# Minibinder variants against copper resistance signal peptide protein C

The target is copper resistance signal peptide protein C from Oxalobacteraceae.

Target sequence: MFNIRNIRQIGVAALVTLVATSAFAHPSLVESTPKDNSEGPAPAKIELRFSENLTKQFSGANLIMAEMPGMGAMKMAAKIGGTDDPKVMVLTPNQPLTPGKYNVEWRAVSTDTHPITGKITFTVK

Starting binder sequence: SLEEELKAIIRILYKAYKRAVEKKAREVVREKVKKEGGLSAEEKEEVYESYVTSKMQKFKRFLWKLYKAIMKANQ

The two are predicted to dock like this:
């Protein structure tokens, strides 16, 4: 009743599915502090956690104060660092952030993947 | 419109203030170099950018409050 040919086809389909999902592994943002689209007090540090280890040399981020009427967006002075965890990138603003909307534009590079970019937004109250 | 005229005035004030702040930032860098007996190029840029962004984010907040107040008063 159970066909050996069906077992092989199920096994091949499963293998192809597994290989296909493995072939698309790349860094993604897992969580951030502040959280994306959040409002809260001025953070002393901004933390970005990724799904894979980062190649620090080619990874980075910019902290940007969003545009306002008559006033364009402004890149904020911040230091880029990390922790003992190679999946974490830390931005430390050089000055306390004033109330307003901010974007963090990031670039994540692992050893084996093409660069992936993204953005989080948060509001300081 | 009033909104567009206000944005244009804000842009003029913002740019003028930014030029003044950048001029002062260069002076702040020169003073720091003299006080510290020299600075690397990276250290100079950090002092400059920190000064400019500190002053400009406060001024942007001030102008935005002013914009909102004027727009509210003209409802």
């Amino acid at each position: 009743m159970f066909n050996i040919r069906n077992i092989r086809q199920i096994g091949v389909a499963a293998l192809v599915t597994l290989v296909a999902t493995s072939a698309f592994a790349h860094p993604s943002l897992v969580e951030s502090t502040p959280k994306d689209n959040s409002e809260g007090p001025a953070p002393a540090k901004i933390e970005l956690r990724f799904s894979e280890n980062l190649t620090k040399q080619f990874s980075g981020a910019n902290l940007i104060m969003a545009e306002m009427p008559g006033m364009g967006a402004m890149k904020m002075a911040a230091k880029i660092g990390g922790t003992d965890d190679p999946k974490v990138m830390v931005l430390t603003p050089n000055q306390p952030l004033t109330p307003g909307k901010y974007n963090v534009e990031w670039r994540a590079v692992s050893t084996d993947t093409h660069p992936i970019t993204g953005k989080i937004t948060f509001t300081v109250k | 419109s009033l909104e567009e005229e206000l944005k244009a005035i804000i842009r003029i004030l913002y740019k003028a203030y930014k030029r003044a702040v950048e001029k002062k930032a260069r002076e702040v860098v020169r003073e720091k170099v003299k006080k510290e007996g020299g600075l690397s190029a990276e250290e100079k840029e950090e002092v400059y950018e920190s000064y400019v962004t500190s002053k400009m984010q406060k001024f942007k907040r001030f102008l935005w409050k002013l914009y909102k107040a004027i727009m509210k008063a003209n409802q």

Every structure and every shift in binding described here is computed, not measured.

## Helix 1 and the target's methionine-rich loop

Q: What does Arg11→Val/Ser50→Asn do to the starting binder?

A: Predicted binding is reduced. On helix 1, Val11 rests against the target's Gly70 as arginine does, and on helix 2, Asn50 keeps the hydrogen bond to the target's Asn94. These contacts do not explain the loss, and neither change can be singled out.

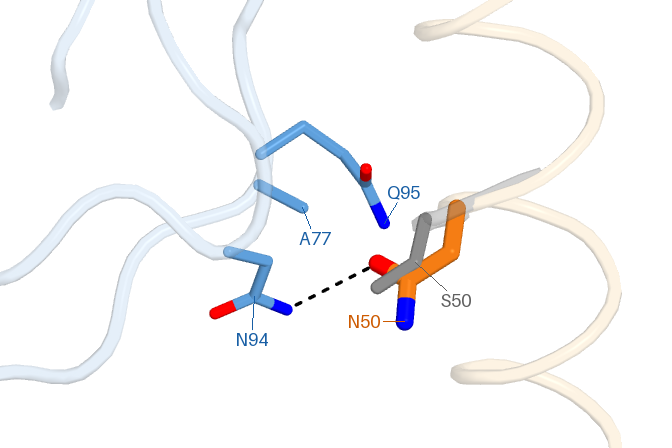
Ser50→Asn, with the old side chain in gray, the new one in orange, and the target's Ala77, Asn94 and Gln95 in blue. The close-ups each come from a single predicted structure, whose polar contacts are dashed; only those that persist from model to model count as bonds in the text.

Q: How does Lys7→Met, earlier in helix 1, fare?

A: This mutant is less likely to bind, by the model. Both side chains lie against the target's Pro69, so methionine gives up a positive charge without finding a new partner. The contacts leave the cause open.

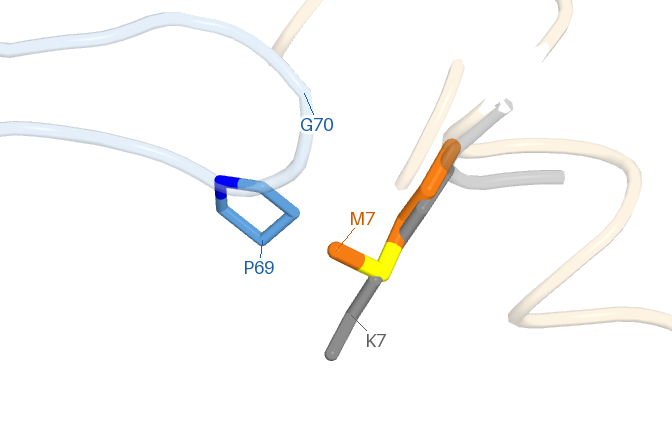
Lys7→Met beside the target's Pro69 and Gly70.

Q: What happens with an arginine on each helix, Tyr14→Arg/Lys60→Arg?

A: Predicted affinity is lower. Arg14 still touches the target's Met71, and the binder's Lys7 gains a contact with target Gly70. Arg60 keeps the hydrogen bonds to the target's backbone at Ala66 and Gly72, but loses Met65 and Met68, two of the four target methionines around lysine. Its broad, flat tip may fit less well, though the change at 14 could also contribute.

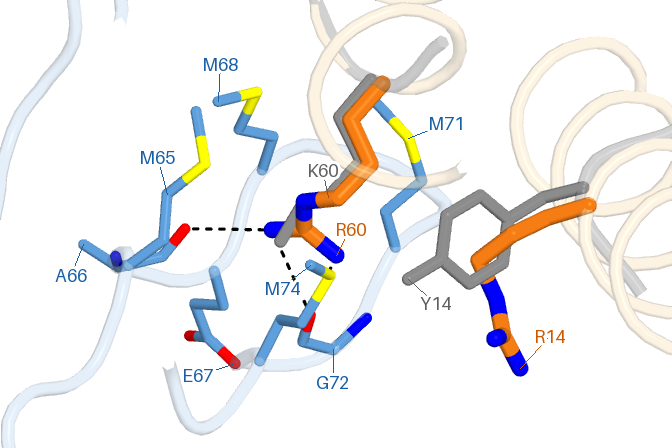
Tyr14→Arg/Lys60→Arg among the target's Met65, Ala66, Met68, Met71, Gly72 and Met74.

Q: What is the effect of Ile10→Thr on helix 1?

A: Predicted binding is essentially unchanged, and the starting binder remains the best design so far. Threonine is smaller and more polar but branches at the same carbon as isoleucine, which may be why it keeps the contacts with the target's Gly70 and Met71.

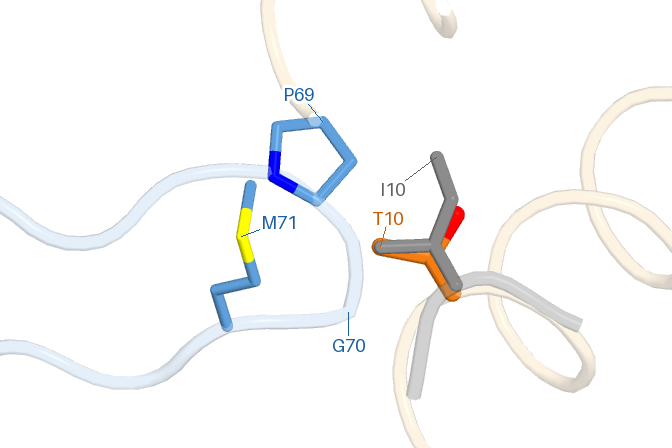
Ile10→Thr next to the target's Pro69, Gly70 and Met71.

Q: What about Ile10→Arg/Lys60→Ile?

A: The pair is predicted to impair binding severely. The binder cannot be placed reliably, so its new contacts are unknown. Arg10 brings a long, charged side chain to a spot facing the target's Gly70 and Met71, while Ile60 has no amino group to offer the loop's backbone. Either or both could be responsible.

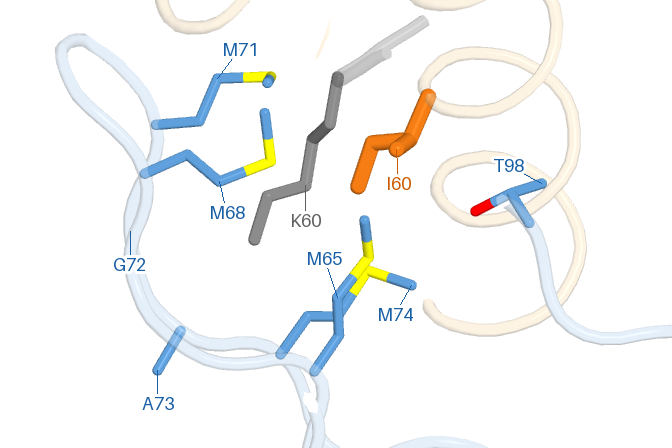
Lys60→Ile with the target's Met65, Met68, Met71, Gly72 and Met74.

## The binding face of helix 2

Q: What comes of placing a proline within helix 2, Ser54→Pro?

A: Predicted affinity is about the same, and the change is not kept. Pro54 only grazes the target's Gln95, which serine rests against. The binder's Ser50 and Gln57 lose hydrogen bonds to the target's Asn94 and Pro96 backbone, respectively, while its Glu49 and Thr53 gain contacts with target Ala77 and Gln95. Proline tends to bend helices, and the gains may offset the losses.

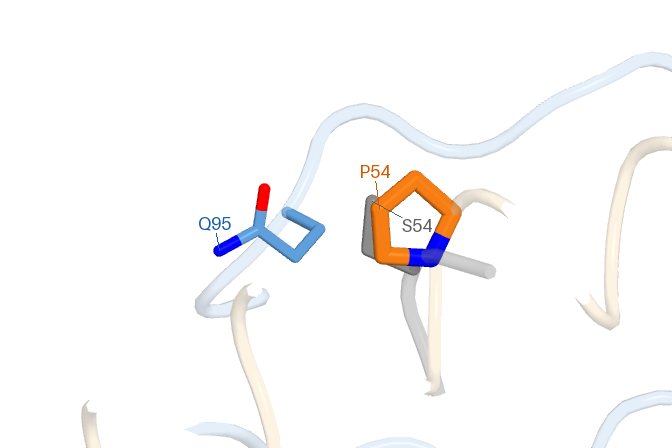
Ser54→Pro opposite the target's Gln95.

Q: How does the binder respond to Lys60→Met/Trp64→Met?

A: It is far less likely to bind, by the model, and no dependable structure of the complex emerges. Methionine resembles lysine's hydrocarbon stem but cannot donate its hydrogen bonds to the target's Ala66 and Gly72. That is a plausible cause, although replacing Trp64, which covers the target's Met68 and Pro69, may matter too.

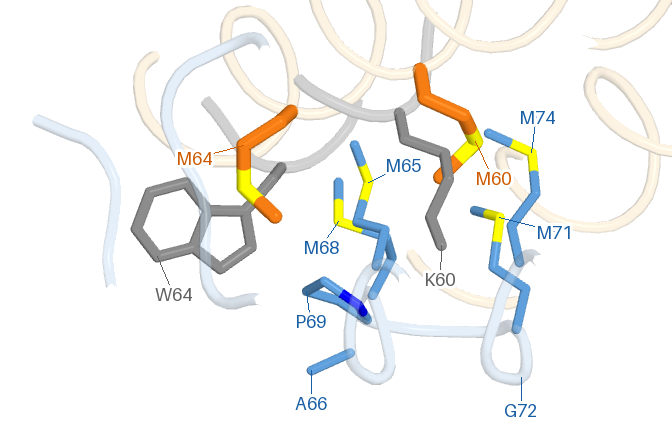
Lys60→Met/Trp64→Met near the target's Ala66, Met68, Pro69, Met71 and Gly72.

Q: What does removing a methyl group, Thr53→Ser, do?

A: Predicted binding is improved, making this the best design so far. Ser53 stays against the target's Met76 and adds a hydrogen bond to the backbone of target Ala77. Without the methyl group, the hydroxyl probably has more freedom to turn toward that partner.

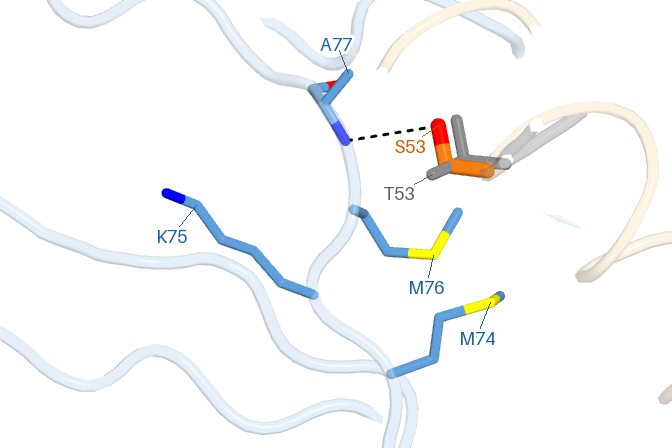
Thr53→Ser alongside the target's Met74, Lys75, Met76 and Ala77.

Q: With Ser53 in place, what follows from Tyr67→Val?

A: Predicted affinity is much lower, and the binder's position becomes uncertain. Its Tyr67 lies against the target's Pro69, and aromatic rings often pair well with proline. Valine is probably too short to supply that contact and is also less suited to a helix.

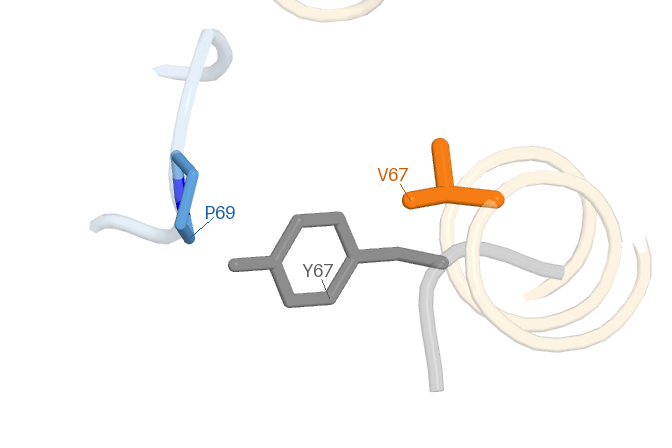
Tyr67→Val with the target's Pro69.

Q: And Trp64→Asn, one helical turn away?

A: This change is predicted to improve binding and is carried forward. Tryptophan touches the target's Met68 and Pro69, whereas asparagine touches only Met68, so the contacts alone do not account for the gain. A smaller, polar residue may sit more comfortably beside the loop. The large ring is evidently dispensable, which casts more suspicion on Lys60→Met in the earlier pair.

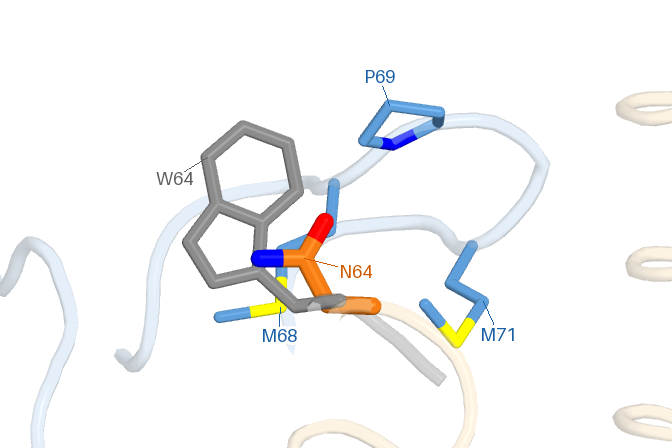
Trp64→Asn beside the target's Met68, Pro69 and Met71.

Q: What is the result of Glu49→Leu?

A: The mutant is more likely to bind, by the model, and becomes the best design so far. Glutamate only brushes the target's Ala77, but leucine settles against target Lys75, Met76 and Ala77. A nonpolar side chain seems to suit this stretch, where even lysine can offer a hydrocarbon surface along its stem.

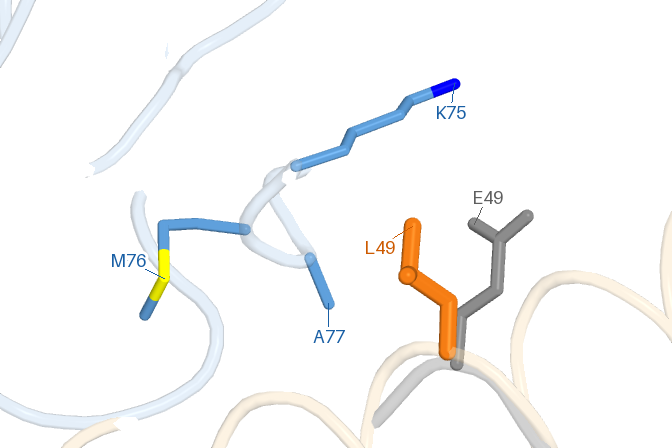
Glu49→Leu facing the target's Lys75, Met76 and Ala77.

Q: How does Gln57→Tyr/Lys60→Leu compare with that design?

A: Predicted binding is greatly reduced, with no trustworthy placement of the binder. Gln57 normally lies against the target's Met65, Met76 and Thr98, and forms hydrogen bonds to target Thr98 and Tyr102 and the backbone of Pro96 and Thr98. Tyrosine is unlikely to reproduce that network, and leucine cannot make lysine's hydrogen bonds to the loop. Their effects cannot be separated here.

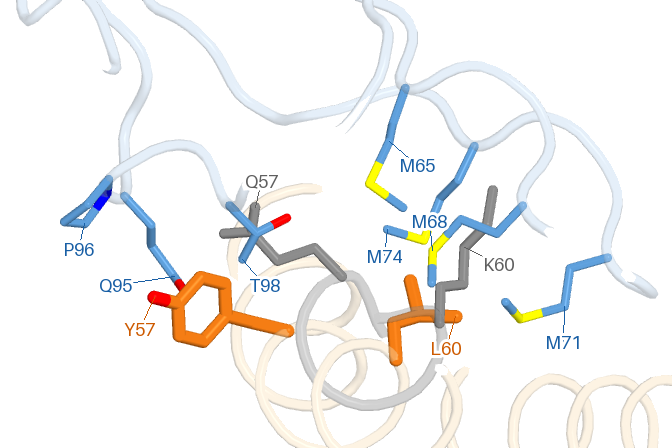
Gln57→Tyr/Lys60→Leu amid the target's Met65, Met68, Met71, Met74, Pro96 and Thr98.

Q: What if only position 57 changes, as Gln57→Trp?

A: Predicted affinity is far lower. Tryptophan touches only the target's Thr98 and makes none of glutamine's hydrogen bonds. The binder's Arg61 also loses target Pro99, and a new salt bridge between binder Glu45 and target Lys75 does not compensate. The site appears to favor a slim amide that can both donate and accept hydrogen bonds.

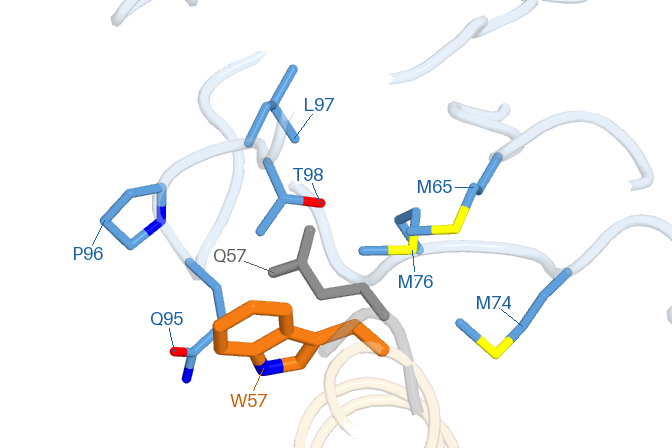
Gln57→Trp with the target's Met65, Met76, Pro96 and Thr98.

## Around the rim of the interface

Q: What do Glu46→Asp/Leu63→Met, far apart on helix 2, do together?

A: Predicted affinity is higher, and both changes are kept. The shorter Asp46 preserves the salt bridge to the target's Lys79 and the hydrogen bond to its Asn94, while the flexible Met63 stays on target Met71. Elsewhere, the binder's Phe59 now reaches Met71 and its Arg61 reaches target Thr98. This suggests a closer overall fit, which cannot be credited to either change alone.

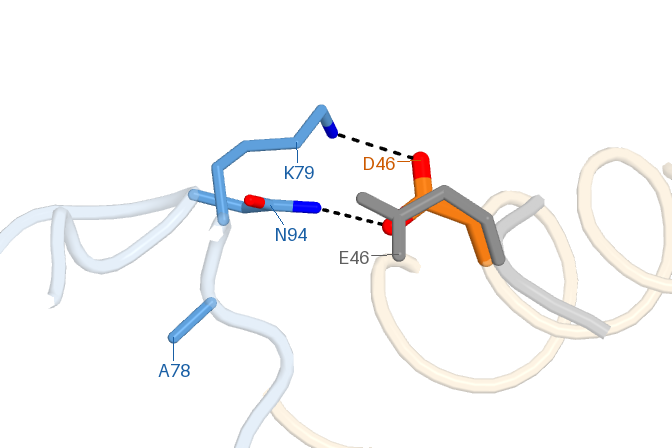
Glu46→Asp near the target's Ala78, Lys79 and Asn94.

Q: Back on helix 1, how does Ile10→Arg fare by itself?

A: It is predicted to impair binding severely. Isoleucine rests on the target's Gly70 and Met71, whereas arginine only skims that loop. Along helix 2, Leu49 loses target Met76, Ser53 its hydrogen bond to target Ala77, and Gln57 its contact with target Met65. New links from binder Tyr14 to target Gly72 and from binder Glu45 to target Lys75 fall short. A poor fit at position 10 seems to shift the wider interface.

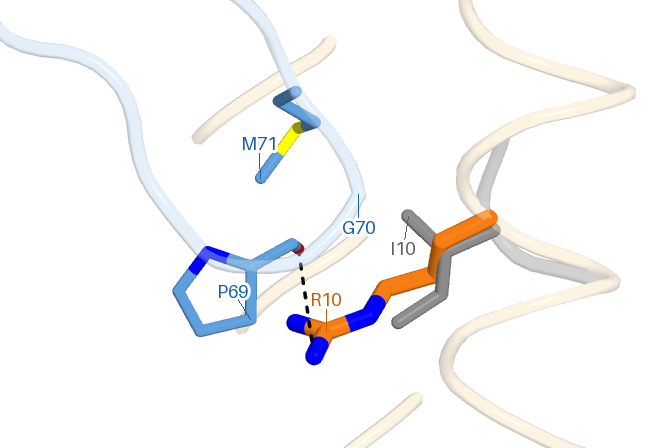
Ile10→Arg by the target's Pro69, Gly70 and Met71.

Q: What happens with a larger side chain on helix 2, Leu49→Trp?

A: Predicted binding is reduced, so leucine stays. Its contacts with the target's Lys75, Met76 and Ala77 dwindle to a faint touch on Ala77. Hydrophobic character alone seems insufficient, and the rigid double ring may be unable to lie along this stretch.

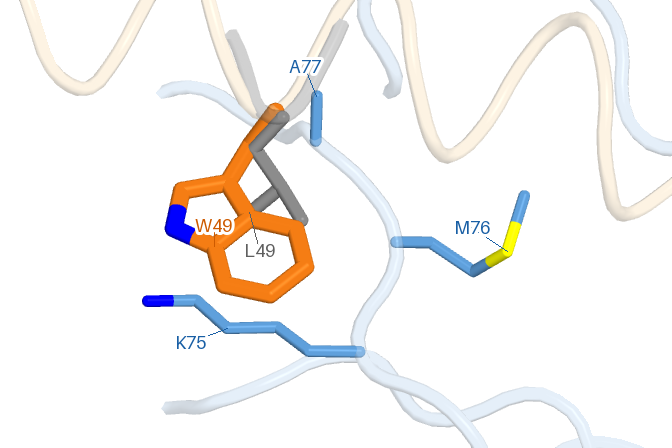
Leu49→Trp opposite the target's Lys75, Met76 and Ala77.

Q: What about two smaller residues on that helix, Ser54→Gly/Arg61→Ser?

A: Predicted binding is improved, and this becomes the best design so far. Arg61 simply lies against the target's Thr98 and Pro99, while Ser61 keeps the Pro99 contact and forms hydrogen bonds to Thr98 and the Pro99 backbone. Gly54 all but loses target Gln95, but the backbone of binder Ser50 gains a hydrogen bond to it. Small residues may let the helix approach more closely, though each one's share is unknown.

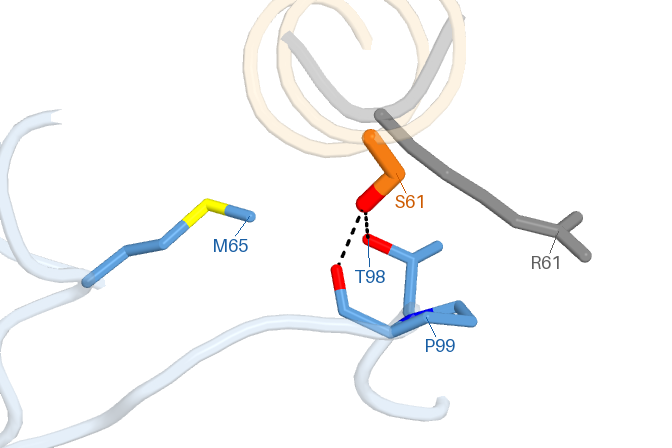
Arg61→Ser with the target's Met65, Thr98 and Pro99.

Q: What is the effect of Lys7→Thr/Phe59→Ile, one on each helix?

A: The mutant is about as likely to bind, by the model, and is not carried forward. Thr7 keeps the contact with the target's Pro69, while Ile59 hardly reaches target Met71. The binder's Lys60 loses target Met74 but gains a hydrogen bond to the backbone of target Met65, so the differences may cancel.

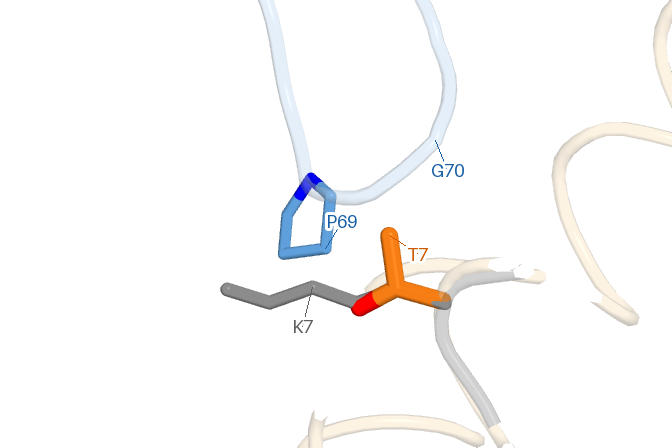
Lys7→Thr next to the target's Pro69 and Gly70.

Q: How does Asp46→Phe/Lys58→Gln, on helix 2, turn out?

A: Predicted binding is roughly unchanged, and neither change is kept. In the best design so far, Asp46 has a hydrogen bond to the target's Asn94 but no longer the salt bridge. Phe46 instead spreads over target Ala77, Ala78, Lys79 and Asn94, and binder Ser50 takes up a hydrogen bond to Asn94, apparently an even trade. Either residue at 58 scarcely meets target Thr98.

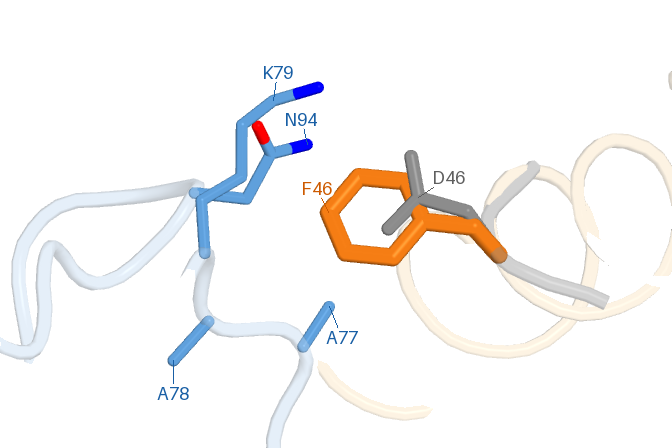
Asp46→Phe beside the target's Ala77, Ala78, Lys79 and Asn94.

## The whole interface

The best design overall carries Glu46→Asp/Glu49→Leu/Thr53→Ser/Ser54→Gly/Arg61→Ser/Leu63→Met/Trp64→Asn. Its predicted binding is greatly improved over the start, and its interface is modelled with confidence.

Final binder sequence: SLEEELKAIIRILYKAYKRAVEKKAREVVREKVKKEGGLSAEEKEDVYLSYVSGKMQKFKSFMNKLYKAIMKANQ

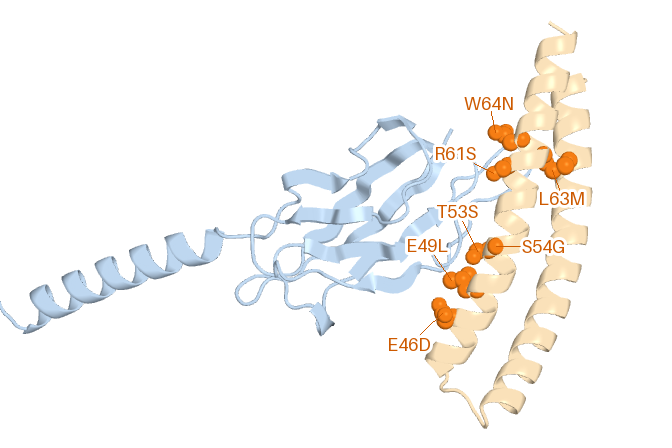
The final complex, with the target in pale blue, the binder in pale orange, and side chains that differ from the start as orange spheres.

The predictions favor a binder centered on Gln57 and Lys60. Glutamine's amide bonds to the target's Pro96 backbone, Thr98 and Tyr102, while lysine lays its stem among the target's methionines and bonds to the loop backbone. Every mutant replacing either fares worse, although Lys60 is only ever changed alongside another residue.

Around this center, they favor the ring of binder Tyr67 on target Pro69, a compact branched residue at binder position 10, and leucine at 49 against target Lys75 to Ala77. Small polar side chains do well along helix 2: serine at 53, asparagine at 64, and serine at 61 when paired with Gly54. Asp46 and Met63 are favored as a pair, though position 46 also appears to tolerate an aromatic ring.

The predictions argue against arginine at binder position 10, tryptophan at 49 or 57, valine at 67 and methionine at 7. Despite the target's many methionines, they favor side chains that fit closely and preserve hydrogen bonds over ones that merely add hydrophobic bulk.